# Substitutions in a minibinder against a YrbI-family phosphatase

A tyrosine on a helix, close to two lysines and a loop aspartate, was the most distinctive residue of the site. The target was a YrbI-family 3-deoxy-D-manno-octulosonate 8-phosphate phosphatase from Stappiaceae, and the binder was a 66-residue minibinder with two helices at the interface. All structures and binding effects were computed rather than measured.

Target sequence: MVQIKALVTDFDGVHTDNTVLVDEEGREFVSCSRRDGMGIELLREKGLHLLILSREANPVVRARARKLRMEVMHHVLDKLPALDDWRREAQLQWEEIAYIGDDINDIDCLKACGLGAVPADAHKDAKVYADLVLTENGGKGAIRELCDYLLANDLVLTP

Starting binder: GDDDDEEDARYRAARRRALRQLLARLLEAAEMMAESGALDDPEGREVLAEAMVIFIEKFLKMYPRR

Each candidate was built on, and compared with, the best design so far, termed the reference.

## E28Q

Binder E28, in helix 1, had no steady target contact. With E28Q, predicted recognition of the target improved, and the candidate became the reference. Q28 only grazed target V133, which explained little, although removing a negative charge near target D131 may have helped.

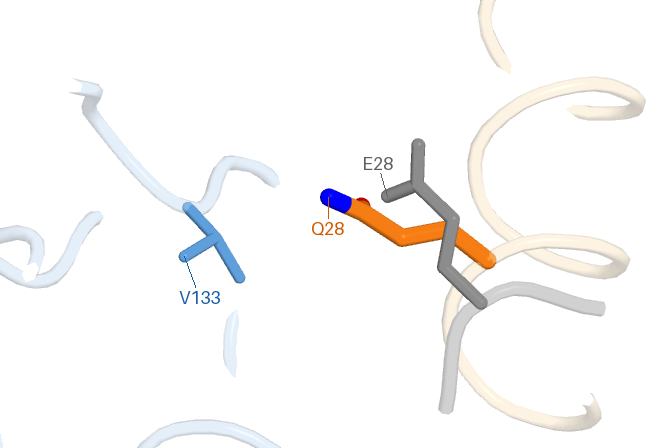
E28Q beside target V133, with the old side chain gray, the new one orange and target residues blue. Only one of the repeated predictions is pictured each time, with dashes for its possible hydrogen bonds; some don't hold up in repeat predictions, and the text doesn't count them.

## M32V

Binder M32, in helix 1, rested against target K127. The M32V change seemed to hurt modelled binding and was dropped. V32 made no steady contact, and binder Q21 lost its hydrogen bond to target N153. Valine was probably too short to reach the lysine.

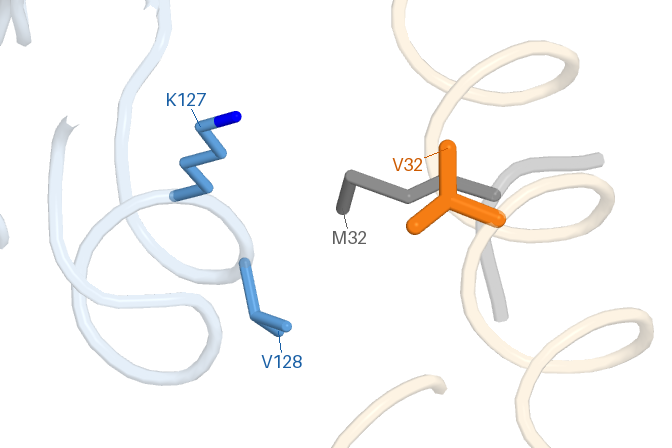
M32V with target K127 and V128.

## K58E

Binder K58, in helix 2, hydrogen-bonded to the backbone of target L110 and C113, lay against K111 and D131, and formed a salt bridge with D131. In silico, the K58E variant's affinity fell far below that of the reference, which was kept. The variant could not be placed reliably. Backbone carbonyls and an aspartate suit a positive hydrogen-bond donor and would probably repel glutamate.

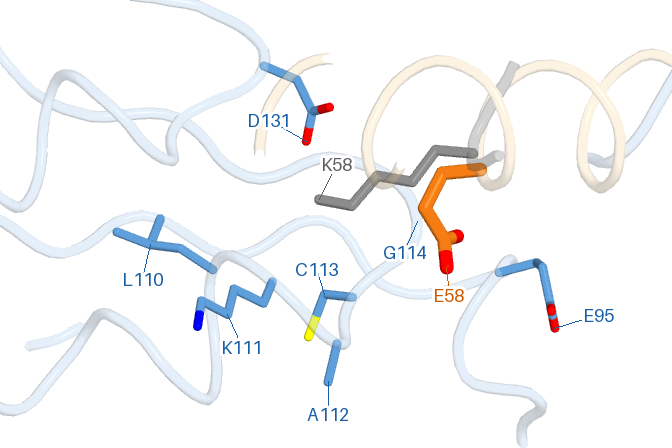
K58E laid onto the earlier pose, with target L110, K111, C113 and D131.

## A51D

Binder A51, in helix 2, sat against target V128 and Y129. The predicted binding verdict for A51D was much worse, and it was discarded. No dependable binding mode emerged, plausibly because a carboxylate is costly to bury against nonpolar side chains.

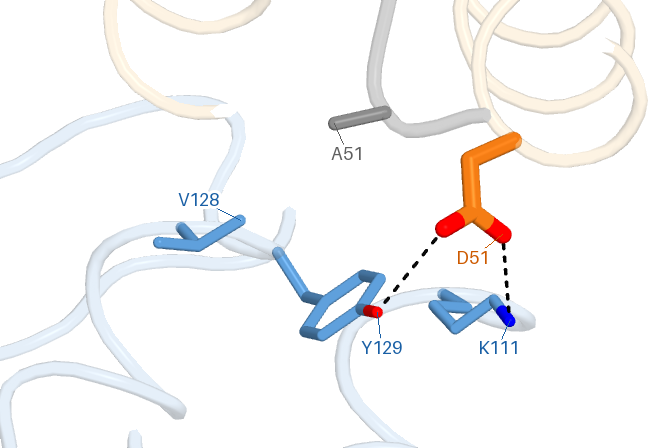
A51D with target K111, V128 and Y129.

## E50T

Binder E50, in helix 2, formed a salt bridge with target K111 and both hydrogen-bonded to and leaned on Y129. With E50T, predicted recognition deteriorated, so E50 stayed. T50 merely brushed Y129, apparently lacking the reach and charge to link tyrosine and lysine.

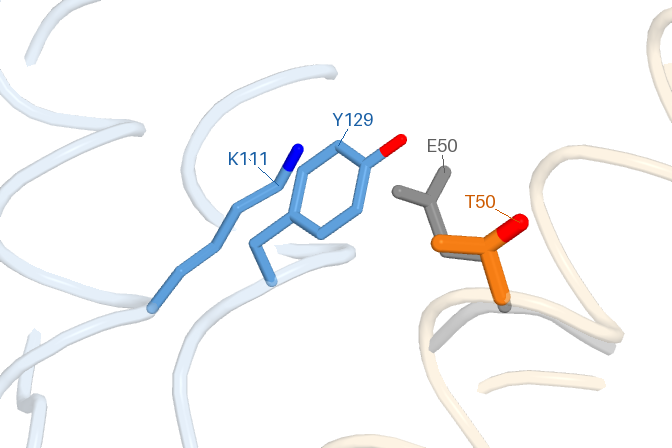
E50T with target K111 and Y129.

## M62R

Binder M62, at the end of helix 2, touched target V2 and E95 and shared a backbone-to-backbone hydrogen bond with V2. The M62R change seemed to help modelled binding and was carried forward.

R62 kept that bond, added hydrogen bonds to the backbone of target V2 and E95, and lay against V2, I4 and L155. Arginine's long stem and polar tip probably suited this mix of nonpolar side chains and exposed backbone, outweighing the contacts lost between binder I54 and target Y129 and between binder K58 and target K111.

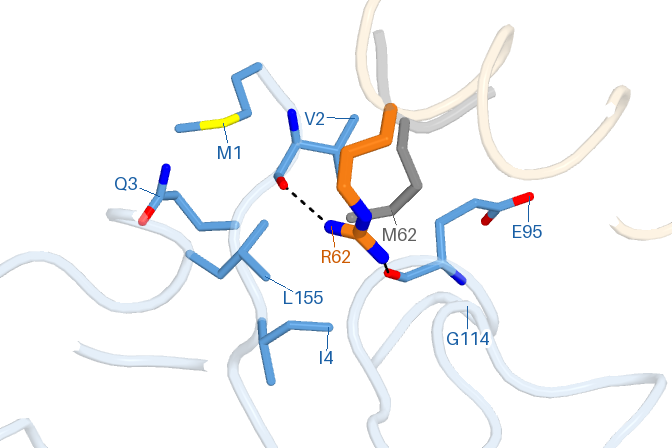
M62R with target V2, I4, E95 and L155.

## Y11L and F55W

Binder Y11, in helix 1, touched target M1, while F55, in helix 2, covered target Y129, A130 and D131. In silico, the Y11L/F55W variant's affinity declined, and neither substitution was kept.

W55 retained those contacts and hydrogen-bonded to the backbone of target Y129 and A130, and binder K58 gained contact with target G114, but L11 scarcely reached M1. Either that loss or tryptophan's bulk could have been responsible.

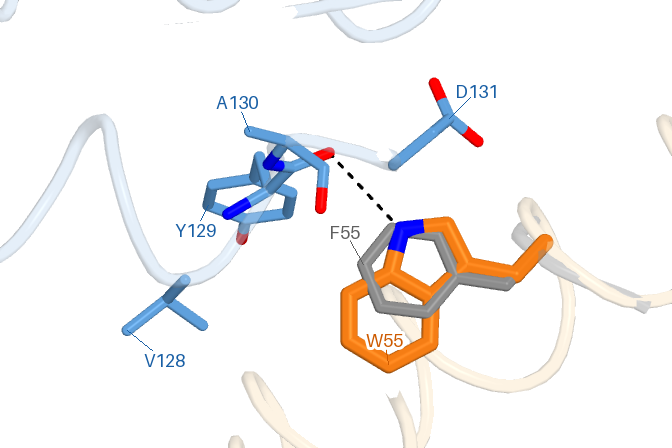
F55W with target Y129, A130 and D131.

## V47A and K58Q

Binder V47, in helix 2, rested on target Y129, and K58 engaged target D131 and the L110 and C113 backbone. The computed binding verdict for V47A with K58Q was far worse, and the reference stood. The binder's placement became uncertain. Glutamine cannot form a salt bridge and alanine would cover less of the tyrosine, so both may have contributed.

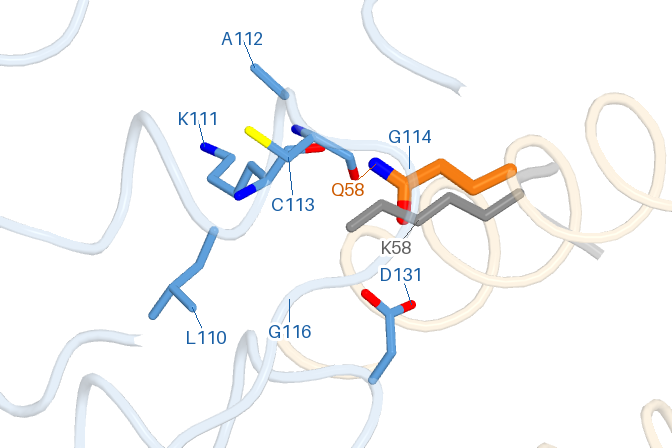
K58Q laid onto the earlier pose, with target L110, C113 and D131.

## V47K and K58E

This candidate also replaced binder V47, on target Y129, and K58, the partner of target D131. With V47K and K58E, predicted recognition deteriorated sharply, and both were rejected. No reliable complex was obtained. K58E had done the same alone, so the effect of V47K remained unknown.

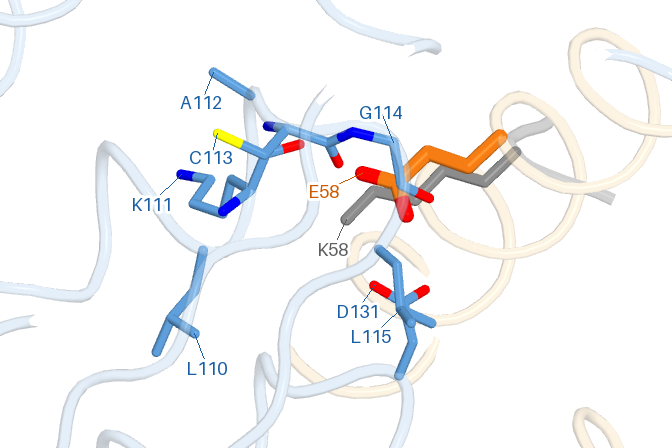
K58E laid onto the earlier pose, with target L110, C113 and D131.

## Q21L

Binder Q21, in helix 1, hydrogen-bonded to target Y149 and N153 and lay against Y149. The Q21L change seemed to make little difference to modelled binding and was not adopted. L21 only skimmed Y149, while binder I54 regained contact with target Y129. The lost hydrogen bonds may have been worth little, or were offset by that gain.

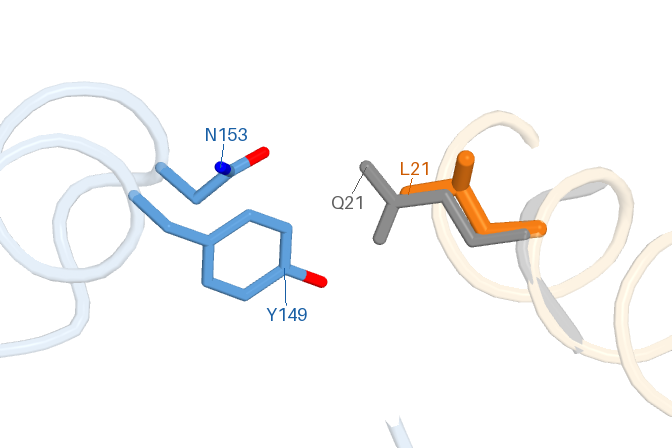
Q21L with target Y149 and N153.

## K61E and R62K

Binder K61, in helix 2, formed a salt bridge with target E95, and R62 engaged target V2, I4, L155 and the E95 backbone. In silico, the K61E/R62K variant's affinity dropped steeply, leaving the reference unchanged. Its position on the target was poorly defined. E61 would face a like charge, and lysine offers fewer hydrogen bonds than arginine, but neither effect was isolated.

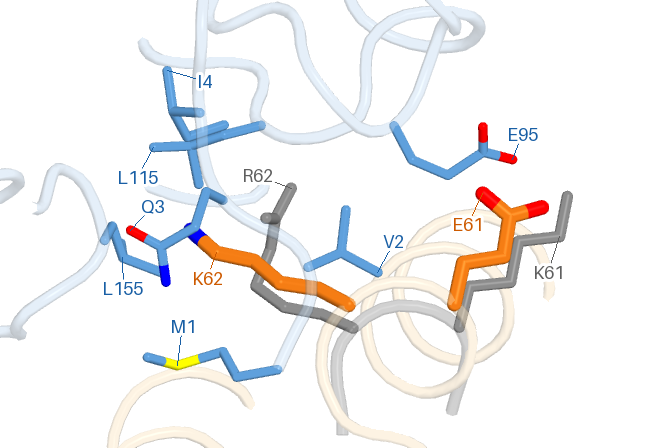
K61E and R62K laid onto the earlier pose, with target V2, I4, E95 and L155.

## R25G

Binder R25, in helix 1, hydrogen-bonded to the backbone of target K127, V128 and A130 and lay against D131. The predicted binding verdict for R25G was much worse, so arginine was retained. The variant had no trustworthy fit. Glycine removed the side chain that reached those carbonyls and may also have loosened the helix.

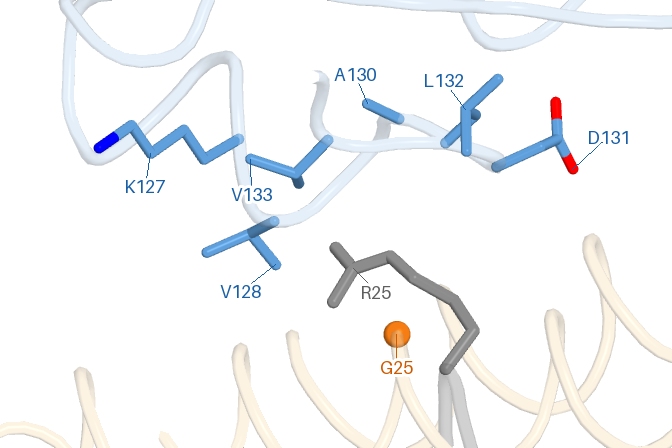
R25G with target K127, V128, A130 and D131.

## A51L and R62A

Binder A51 touched target V128 and Y129, and R62 spanned target V2, I4, E95 and L155. With A51L and R62A, predicted recognition deteriorated greatly, and the pair was dropped.

L51 still met V128 and Y129, but A62 made only glancing contact with target M1 and V2. Binder Q21 also lost its hydrogen bond to target Y149, and binder E50 no longer leaned on Y129. Losing the arginine's network was a likely cause, though crowding by leucine could not be excluded.

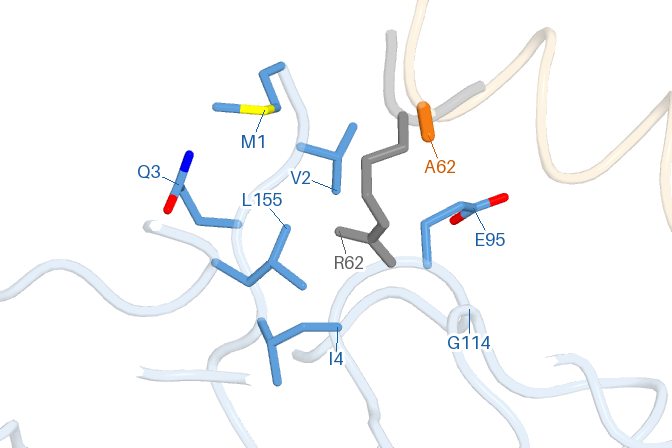
R62A with target M1, V2, I4, E95 and L155.

## A14L and A29L

Binder A14 and A29, both in helix 1, had no steady target contacts. Together, A14L and A29L seemed to help modelled binding, and both entered the reference.

L14 reached target M1, L29 reached target V128, and binder I54 regained target Y129. Binder R25 lost its hydrogen bond to the V128 backbone, and A51 its contact with V128. The added nonpolar coverage probably outweighed these losses, but neither leucine could be credited alone.

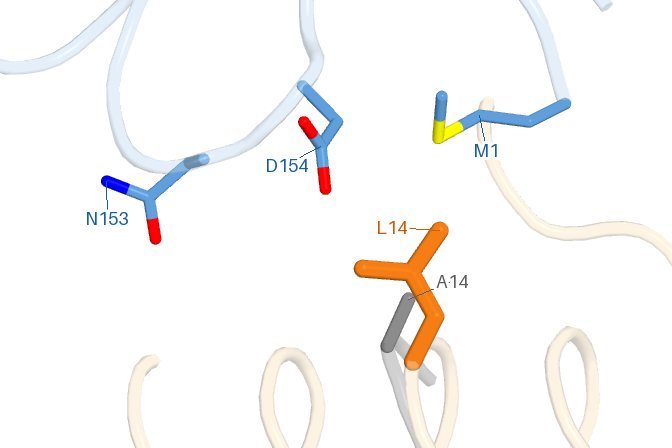
A14L with target M1, N153 and D154.

## F55M

Binder F55 lay across target Y129, A130 and D131. In silico, the F55M variant's affinity was on par with the reference, and F55 stayed. M55 touched these residues and V128 only lightly. Possible compensation came from a new salt bridge between binder R10 and target D154 and a hydrogen bond from binder K58 to the target K111 backbone.

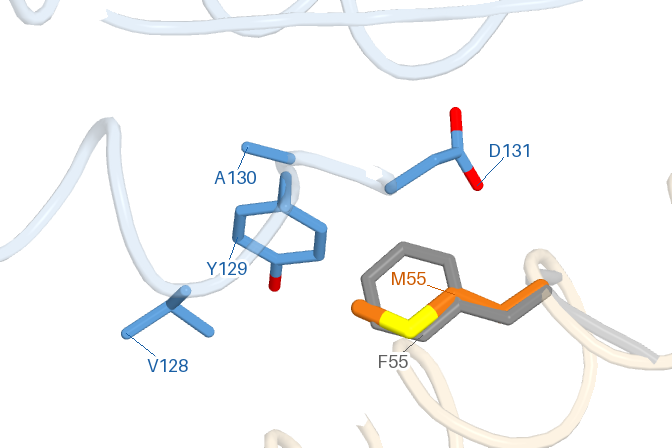
F55M with target V128, Y129, A130 and D131.

## L29M and K58Y

Binder L29 rested on target V128, while K58 engaged target G114, D131 and the L110 and C113 backbone. The computed binding verdict for L29M with K58Y was far worse, and neither was kept. No credible arrangement was found. Bulky, uncharged tyrosine was the likelier cause, since every candidate lacking K58 fared similarly, but L29M was not tested alone.

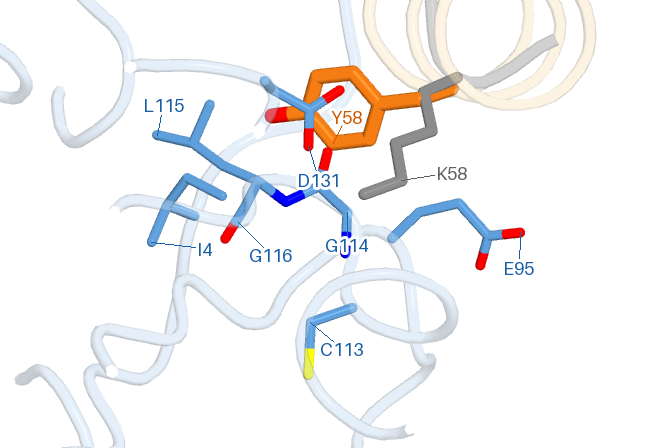
K58Y laid onto the earlier pose, with target C113, G114 and D131.

## A34G

Binder A34, in helix 1, had no steady target contact. With A34G, predicted recognition continued essentially unaltered, and the reference was retained. G34 likewise made no contact, consistent with a position outside the interface.

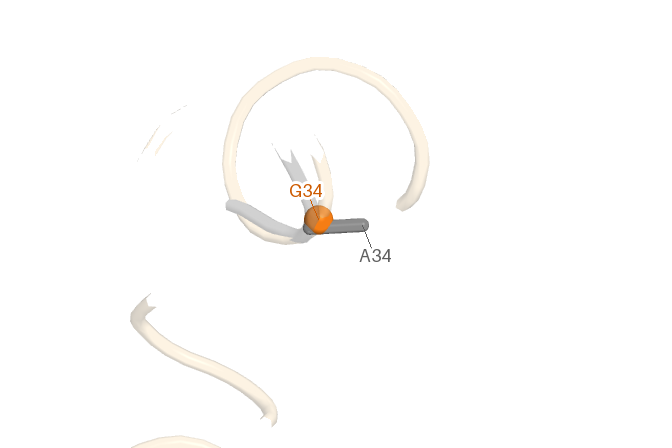
A34G, with no target residue close enough to be drawn.

## Final design and preferences of the site

The best design carried A14L, E28Q, A29L and M62R. Its predicted binding was far better than that of the starting binder, and its interface was modelled with confidence.

Final binder: GDDDDEEDARYRALRRRALRQLLARLLQLAEMMAESGALDDPEGREVLAEAMVIFIEKFLKRYPRR

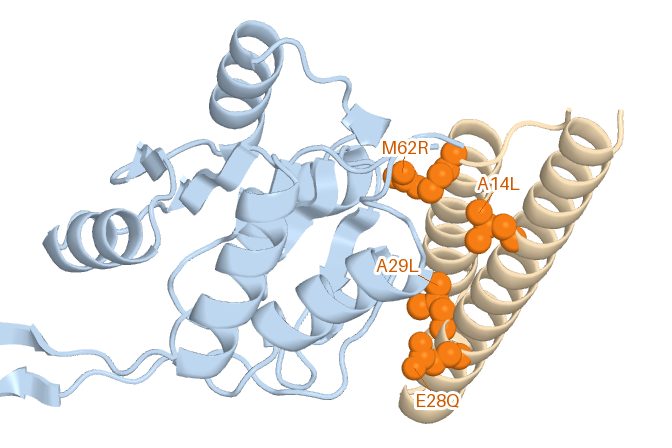
The final complex, with the target pale blue, the binder pale orange and side chains differing from the start as orange spheres.

The predictions favored long, positive binder side chains facing exposed target backbone: K58 at L110 and C113, beside D131; R25 at K127 and A130; and R62 at V2 and E95. Binder K61 complemented target E95, although it was never varied alone.

Around target Y129, they favored a nonpolar binder surface of V47, a small A51, I54 and F55, with E50 bridging to target K111. In binder helix 1, they favored neutral glutamine over glutamate at 28 and nonpolar side chains long enough to reach the target: M32 at K127 and V128 and, as a pair, L14 at M1 and L29 at V128. The binder tolerated leucine at 21, glycine at 34 and methionine at 55.

The predictions argued against a negative charge at binder position 51 or 58, against shortening R25, M32 or E50, and, from combined substitutions only, against neutralizing K58, reversing the charge of K61 or truncating R62.